# Shaping a nanobody against an archaeal endonuclease

The starting design is a 123-residue nanobody that sits against a largely aromatic, helical surface of an archaeal endonuclease and the loops beside it.

Target sequence: MREKRLYKPIIELFNKLGYHKVQKEVPIFENIITGKRVDLVFINGVKKSAVEVKVKDWEKALFQAYLNAYFFDKSYVALPKDIVDKLNLEIFKSYHVGVISVHKRHPEIVLEARGIAW

Starting nanobody: QVQLQESGGGLVQAGGSLRLSCAASERTSSFIIAGWFRQAPGREREFLAQIAGNGRLTYYAESVKDRTTISRDNAKNTVYLEMNNLNADDTGIYFCAALQLLFPGRPDWTFYWGQGTQVTVSS

Predicted structure:
Amino acid sequence: MREKRLYKPIIELFNKLGYHKVQKEVPIFENIITGKRVDLVFINGVKKSAVEVKVKDWEKALFQAYLNAYFFDKSYVALPKDIVDKLNLEIFKSYHVGVISVHKRHPEIVLEARGIAW
Amino acid sequence: QVQLQESGGGLVQAGGSLRLSCAASERTSSFIIAGWFRQAPGREREFLAQIAGNGRLTYYAESVKDRTTISRDNAKNTVYLEMNNLNADDTGIYFCAALQLLFPGRPDWTFYWGQGTQVTVSS
């Protein structure tokens, strides 16, 4: 329940970034991987960005976002600021995963997603 | 068609260790993710561990993370599972699985399971 409280601020952020269409809880995975659904998918024409929202387990969020990067143009994790402040952002960067820091329902992109070049 | 073949199962003494191998018919570097599951008789298949294609990012089920290691050797096209301090609850069929992305930028993927290898833990 706490994680879904963060959805609205993140949706507003992506709307300002030009993503005016959102899909929630989008199923894309089968049983090999934890997490069968992408929390939020933002759509701007043919461009799609995925966001995994977690309040504690950043390692699970990173792995889920790593997988999302293969299916979407950009992939992010959204985490509370107190978690983000303790992270080594270089590991997220090395997996092409962006990071959104959420403080008192105010989201900020602190590491931009780069997408995977094929 | 990717084929996955597990090996290294069999009878193991309680308190002992197992090391399973999953040989792939294609390069393991082409997998986005590989993982291990197990299934005890009469129960649902249980996730154990997964590893990203580049081998650096791993994730483990909480129940086994303190005694389990997943790894890969791309030169041998093999994914490994090591588990220590075995007990009777570790008895079951152990399955390798892999996710291969067929086309970049599309949600097209192929998911493969191995045939499984039996692990039996005796007291």

All structures and binding effects here are computed predictions, not laboratory measurements. Numbering is sequential along each chain and follows no antibody scheme.

In the binder's first recognition loop, CDR1, I32 lies against target Y66 and Y70, while binder I33 meets target I33, F63 and L67. CDR2 covers target K60, L62, F63, Y66 and Y95. CDR3 reaches target Y70, F71 and W118, and joins framework F37 around target I32.

## Design 1

Does the variant with I32G, I51L, R56Y and Y59F lose or gain affinity relative to the start?

Prediction: It loses a great deal of affinity.

Glycine removes the side chain resting on target Y66 and Y70, and Y59F removes a hydroxyl from the ring beside target K60 and F63. Binder I51 and R56 only graze the target. The variant has no reliable pose, so lost packing is only a plausible cause.

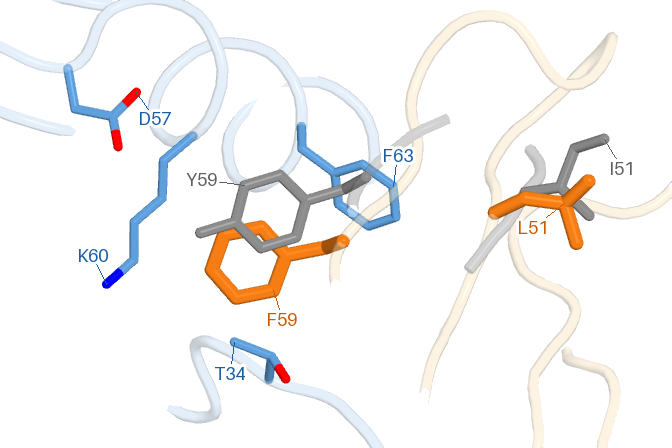
Y59F and I51L near target K60 and F63, with old side chains gray, new ones orange and target residues blue. In every panel, a dashed line is a polar contact in that particular model; the text counts only contacts that most of the models share.

## Design 2

How do G35K, L57M, A97L and P104M change affinity?

Prediction: They probably lower it sharply.

Binder L57 nestles among target L62, F63, Y66 and Y95, and A97 touches target I32; G35 and P104 make no lasting contact. Longer side chains may crowd the fit, but the new pose is too uncertain to tell.

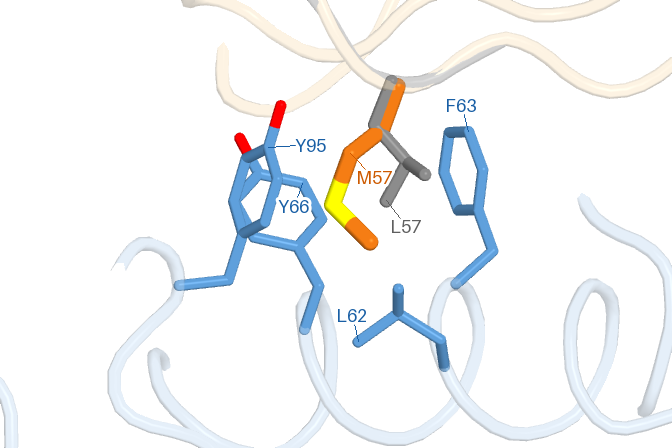
L57M laid onto the earlier pose, among target L62, F63, Y66 and Y95.

## Design 3

With I33V, R56V, L57F and F111N, does the nanobody bind less or more avidly than the running best?

Prediction: Less avidly.

Binder I33 and L57 both touch target F63, and both change size, while peripheral R56 loses its charge. F111N puts a polar amide in place of a ring lying against target N31 and I32. No dependable pose emerges to separate these effects.

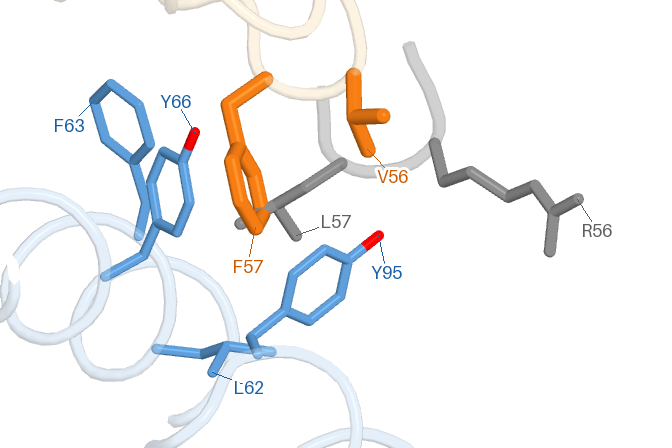
L57F and R56V beside target L62, F63, Y66 and Y95.

## Design 4

Should A97Y with L101Y be considered a gain-of-binding variant?

Prediction: No, it loses binding heavily.

Binder A97 meets target I32, and L101 meets target Y70 and W118. The variant cannot be placed reliably, perhaps because one or both sites lack room for tyrosine.

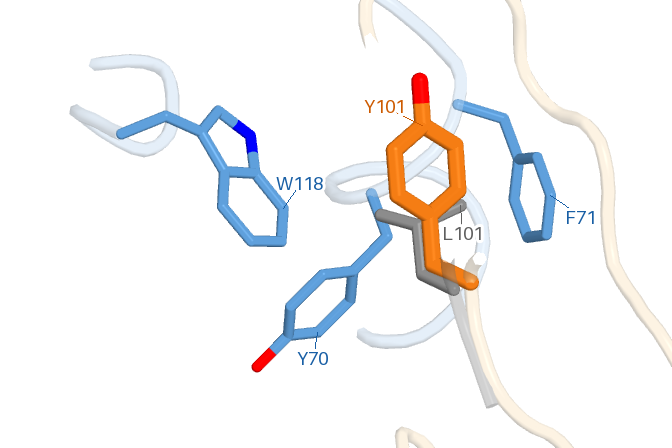
L101Y laid onto the earlier pose, near target Y70, F71 and W118.

## Design 5

What binding outcome is expected from I32R, G35A, L99Y and G105L?

Prediction: Likely impaired relative to the running best.

Of these binder residues, only I32 has substantial contacts, including a backbone hydrogen bond to target Y66. Charged arginine may suit that aromatic patch poorly, although the pose is unresolved and the other replacements all add bulk.

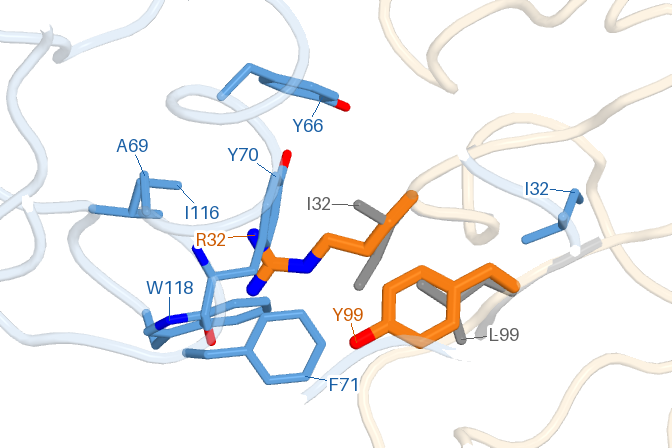
I32R and L99Y laid onto the earlier pose, near target I32, Y66, Y70 and F71.

## Design 6

Does the R106T variant lose or gain affinity?

Prediction: Neither, to any clear degree.

This CDR3 position makes no steady target contact as arginine or threonine, which probably explains the indifference. The start remains the running best.

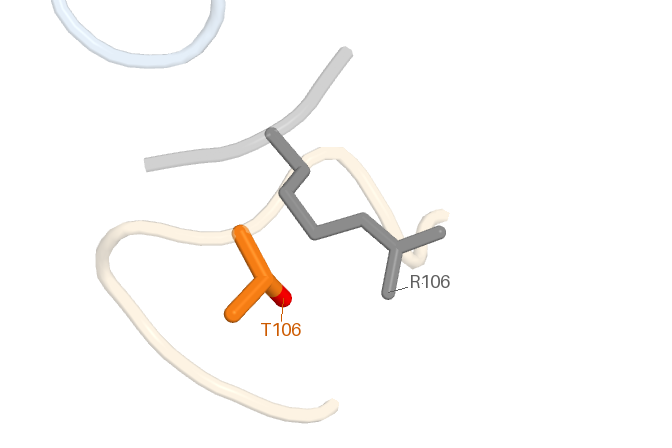
R106T, with the old binder laid onto the new pose and no target residue close enough to draw.

## Design 7

How do Y59W, L101V, P104L and W109R change affinity?

Prediction: They probably raise it.

W59 keeps the contacts with target K60 and F63 and adds T34. R109 still lies against target F71 and also hydrogen-bonds to the backbone of target I28, a dual role suited to arginine's long stem and polar tip. V101 largely withdraws from target Y70 and W118, while L104 just brushes W118. Unchanged binder L99 now reaches target F29 and F71.

No single replacement can take the credit. All four carry forward in the new running best.

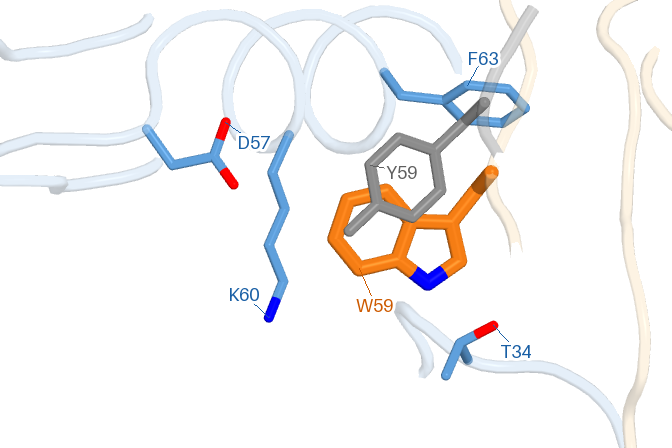
Y59W beside target T34, D57, K60 and F63.

## Design 8

Does the variant with A52W and G105M bind less or more avidly than the running best?

Prediction: Far less avidly.

The methyl of binder A52 fits against target F63 and Y66, whereas G105 only skims target Y70 and W118. Tryptophan may be too large, or methionine may disturb CDR3; there is no trustworthy pose to decide.

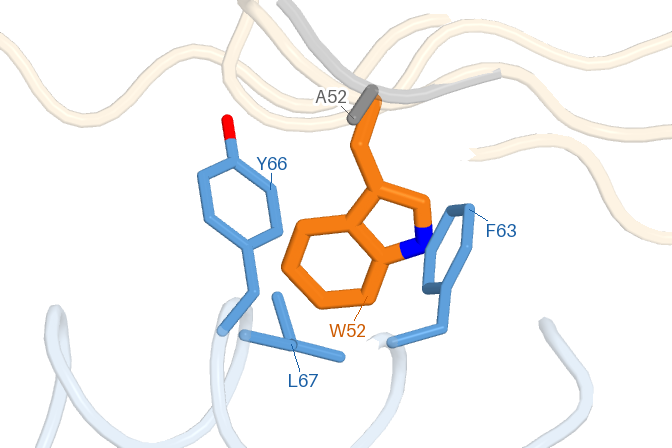
A52W laid onto the earlier pose, near target F63, Y66 and L67.

## Design 9

Do I32V, A52G, P107L and R109K make a gain-of-binding variant?

Prediction: No, binding falls steeply.

The first two trim side chains touching target Y70 (binder I32) and F63 and Y66 (binder A52). The others alter residues lying against target F71. Small packing losses may add up, though the new contacts cannot be established.

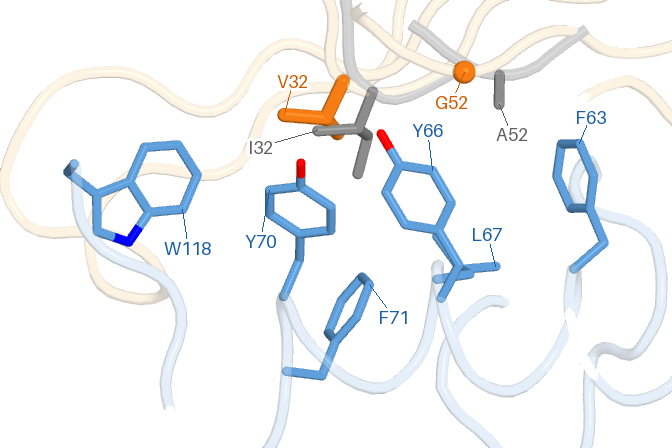
I32V and A52G near target F63, Y66, L67 and Y70.

## Design 10

What binding outcome is expected from I51V and A52P?

Prediction: Likely much impaired relative to the running best.

Binder I51 hardly reaches target F63, but A52 rests on both F63 and Y66. Proline restricts the backbone and removes its amide hydrogen, so it may distort CDR2. No convincing pose results.

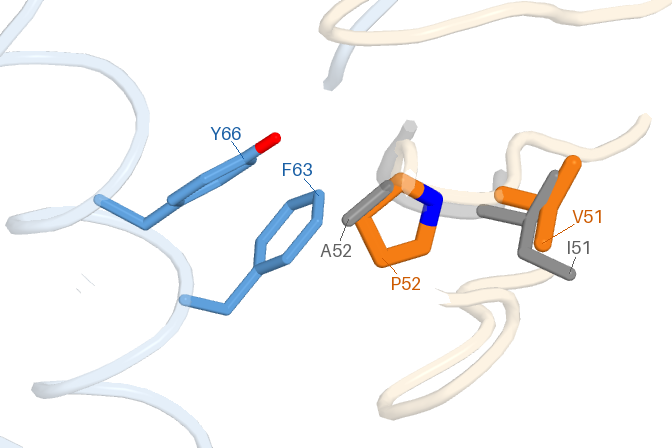
A52P and I51V beside target F63 and Y66.

## Design 11

Does the N54D variant lose or gain affinity relative to the running best?

Prediction: It gains affinity.

Like asparagine, aspartate touches and hydrogen-bonds to target Y95. The difference appears at binder R56, which now lies against Y95 and hydrogen-bonds to target S94 and Y95. The new negative charge may help orient that arginine. N54D joins the running best.

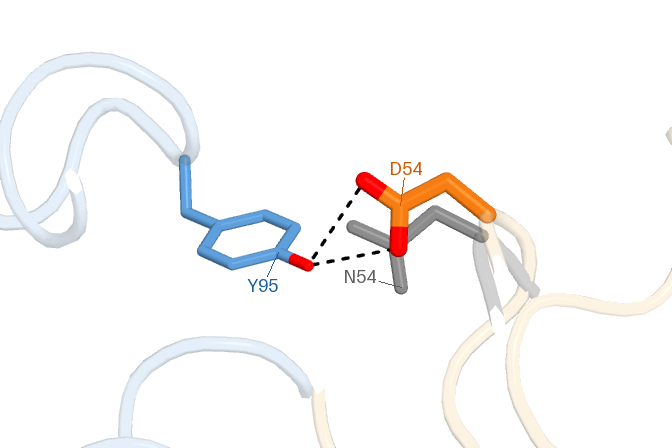
N54D beside target Y95.

## Design 12

How do Q50R and R56Q change affinity?

Prediction: They probably lower it greatly.

Q50R introduces length and charge against target T34 and F63, while R56Q removes the arginine bonded to target S94 and Y95. Either could be costly, and the variant finds no reliable placement.

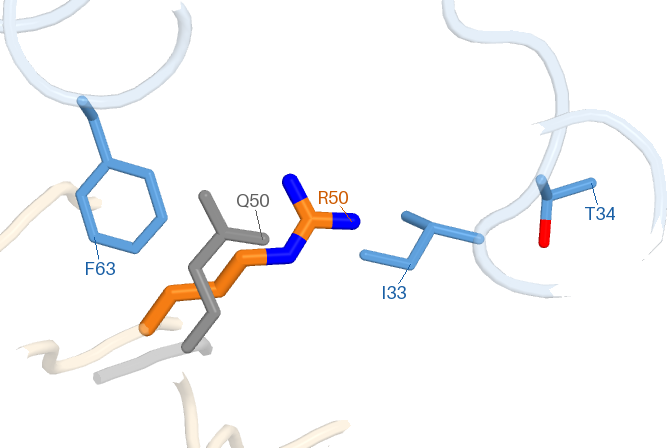
Q50R near target I33, T34 and F63.

## Design 13

With I33L and A52I, does the nanobody bind less or more avidly?

Prediction: About equally avidly.

Both positions keep their contacts. Binder L33 adds target I33 and L67, and I52 adds target Y95. However, binder R56 loses its hold on target S94 and Y95, so gains and losses may cancel. Neither replacement is kept.

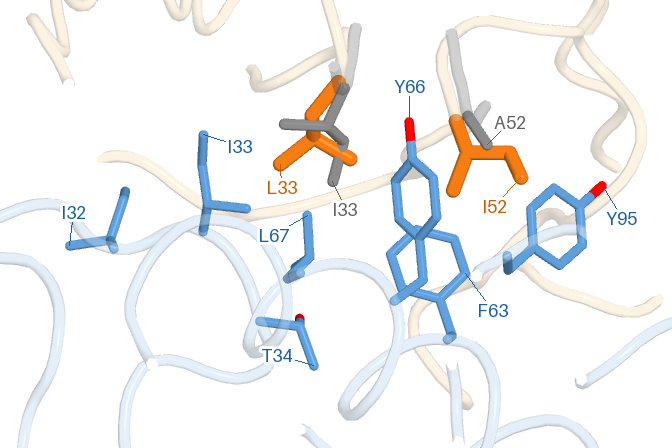
I33L and A52I among target I33, F63, Y66, L67 and Y95.

## Design 14

Should I33V with W59Y be considered a gain-of-binding variant?

Prediction: Yes, it gains binding.

Though smaller than isoleucine, binder V33 touches target I33 and L67 as well as F63. Restored Y59 gives up target D57 but retains K60 and F63. Elsewhere, binder A97, F103 and P107 gain contacts with target I33, Y70 and W118, respectively, suggesting a closer overall seating.

Both replacements enter the running best. I33V also appears in the weaker-predicted design 3, a reminder that a group's outcome is no verdict on each member.

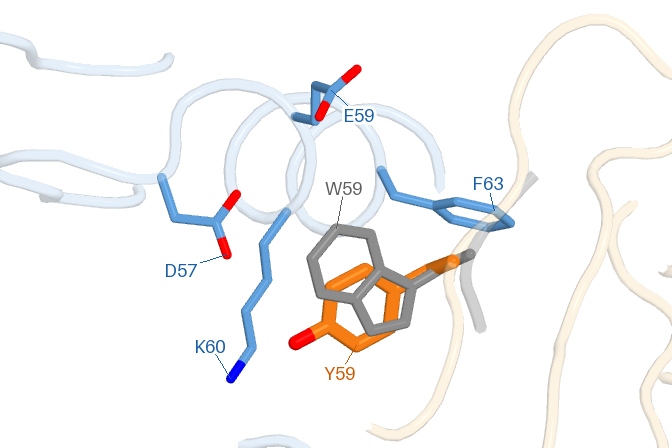
W59Y beside target D57, E59, K60 and F63.

## Design 15

What binding outcome is expected from I51M and A52L?

Prediction: Likely severely impaired relative to the running best.

Position 51 still only grazes target F63, while L52 extends from target Y66 to F63 and Y95. Yet binder I32 loses its backbone hydrogen bond to target Y66 and its contact with L67, and binder L57 leaves Y66. These losses may outweigh the gains, which include binder F47 meeting target T34. Size alone is no explanation, since design 13 tolerates isoleucine at 52.

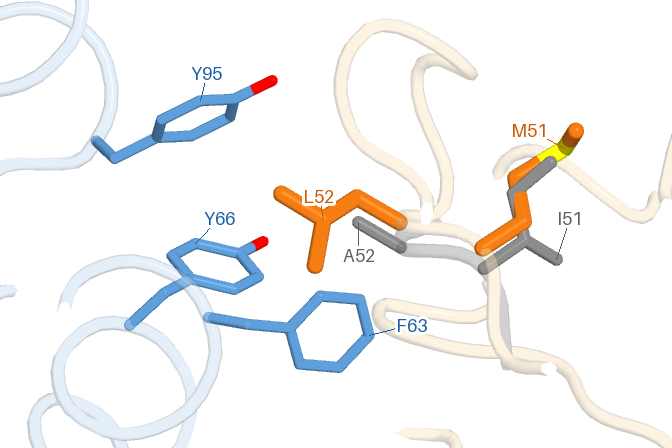
A52L and I51M near target F63, Y66 and Y95.

## Design 16

Does the variant with Q50I, T58V, Y59H and R109M lose or gain affinity?

Prediction: It loses affinity by a wide margin.

M109 touches target Y70 and F71 but cannot supply the hydrogen bond that R109 now makes to the Y70 backbone. I50 loses target T34, while positions 58 and 59 keep their contacts. Binder V33, F37 and A97 all part from target I33, so a loosened grip on that loop may contribute.

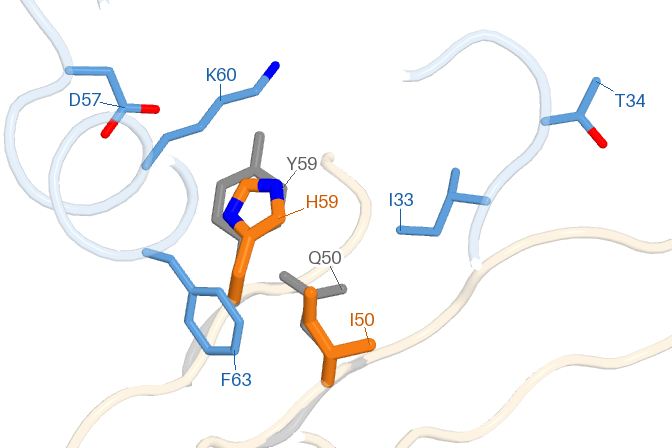
Q50I and Y59H near target I33, T34, K60 and F63.

## Design 17

How does R106T change affinity in the present running best?

Prediction: It probably leaves it about unchanged.

Again, neither side chain engages the target. Binder A97 loses target I33 and F103 loses target Y70 and W118; the contacts do not explain why this matters so little. R106 stays.

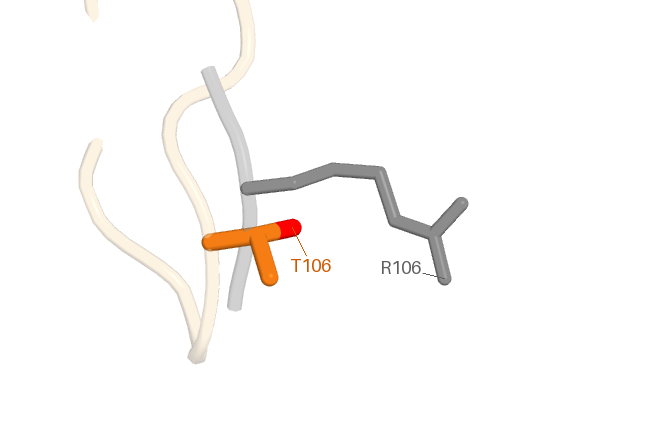
R106T, with no target residue close enough to draw.

## Design 18

Does the F103Q variant bind less or more avidly than the running best?

Prediction: About equally avidly.

Glutamine gives up the ring's contacts with target Y70 and W118. Binder A97, L99 and P107 also lose target I33, F71 and W118, respectively. These contacts appear dispensable here, but the replacement is not kept.

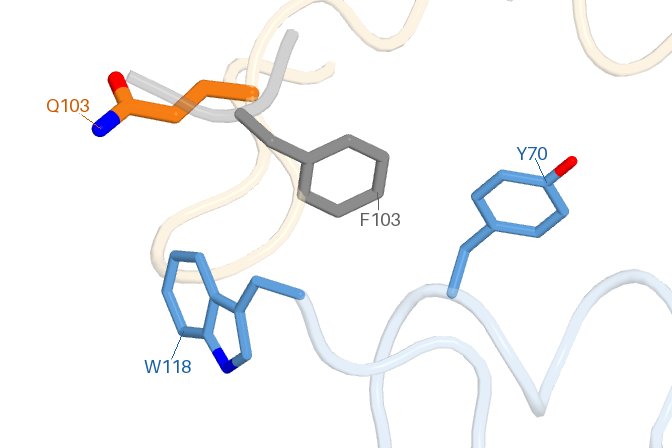
F103Q beside target Y70 and W118.

## The overall best

Design 14 is the overall best, with a confidently modelled interface and far better predicted binding than the start. It carries I33V, N54D, L101V, P104L and W109R.

Final nanobody: QVQLQESGGGLVQAGGSLRLSCAASERTSSFIVAGWFRQAPGREREFLAQIAGDGRLTYYAESVKDRTTISRDNAKNTVYLEMNNLNADDTGIYFCAALQVLFLGRPDRTFYWGQGTQVTVSS

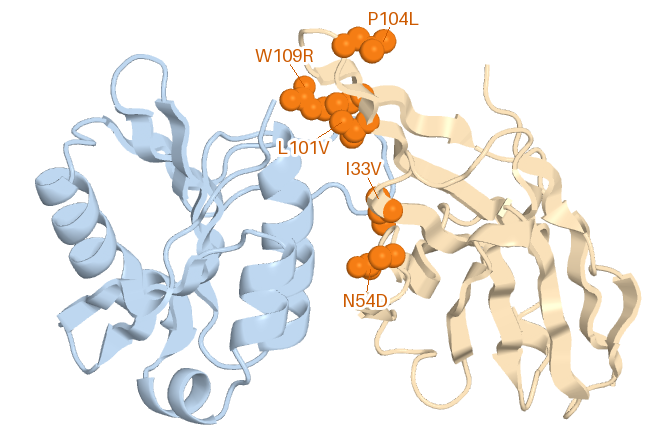
The final complex, with the target pale blue, the binder pale orange and side chains that differ from the start as orange spheres.

## What this target wants from a binder

The predictions favor compact hydrophobic side chains against target F63, Y66, L67 and Y70: binder I32, V33, A52 and L57, flanked by aromatic Y59. The backbones of binder I32 and G53 hydrogen-bond to target Y66, while binder F37, F47, Q50 and F111 surround target I33.

At the edges, they favor polar partners: binder D54 and R56 at target S94 and Y95, and R109 lying on target F71 while bonding to nearby backbone. Only N54D shows a predicted gain in isolation. Binder positions 103 and 106 tolerate the polar replacements tested.

The predictions disfavor combinations that change binder I32, Q50, I51 or L57, enlarge A97, or put tryptophan, glycine, proline or leucine at 52, although none of these changes is tested alone. Above all, they argue against adding local contacts at the expense of the fit around target Y66.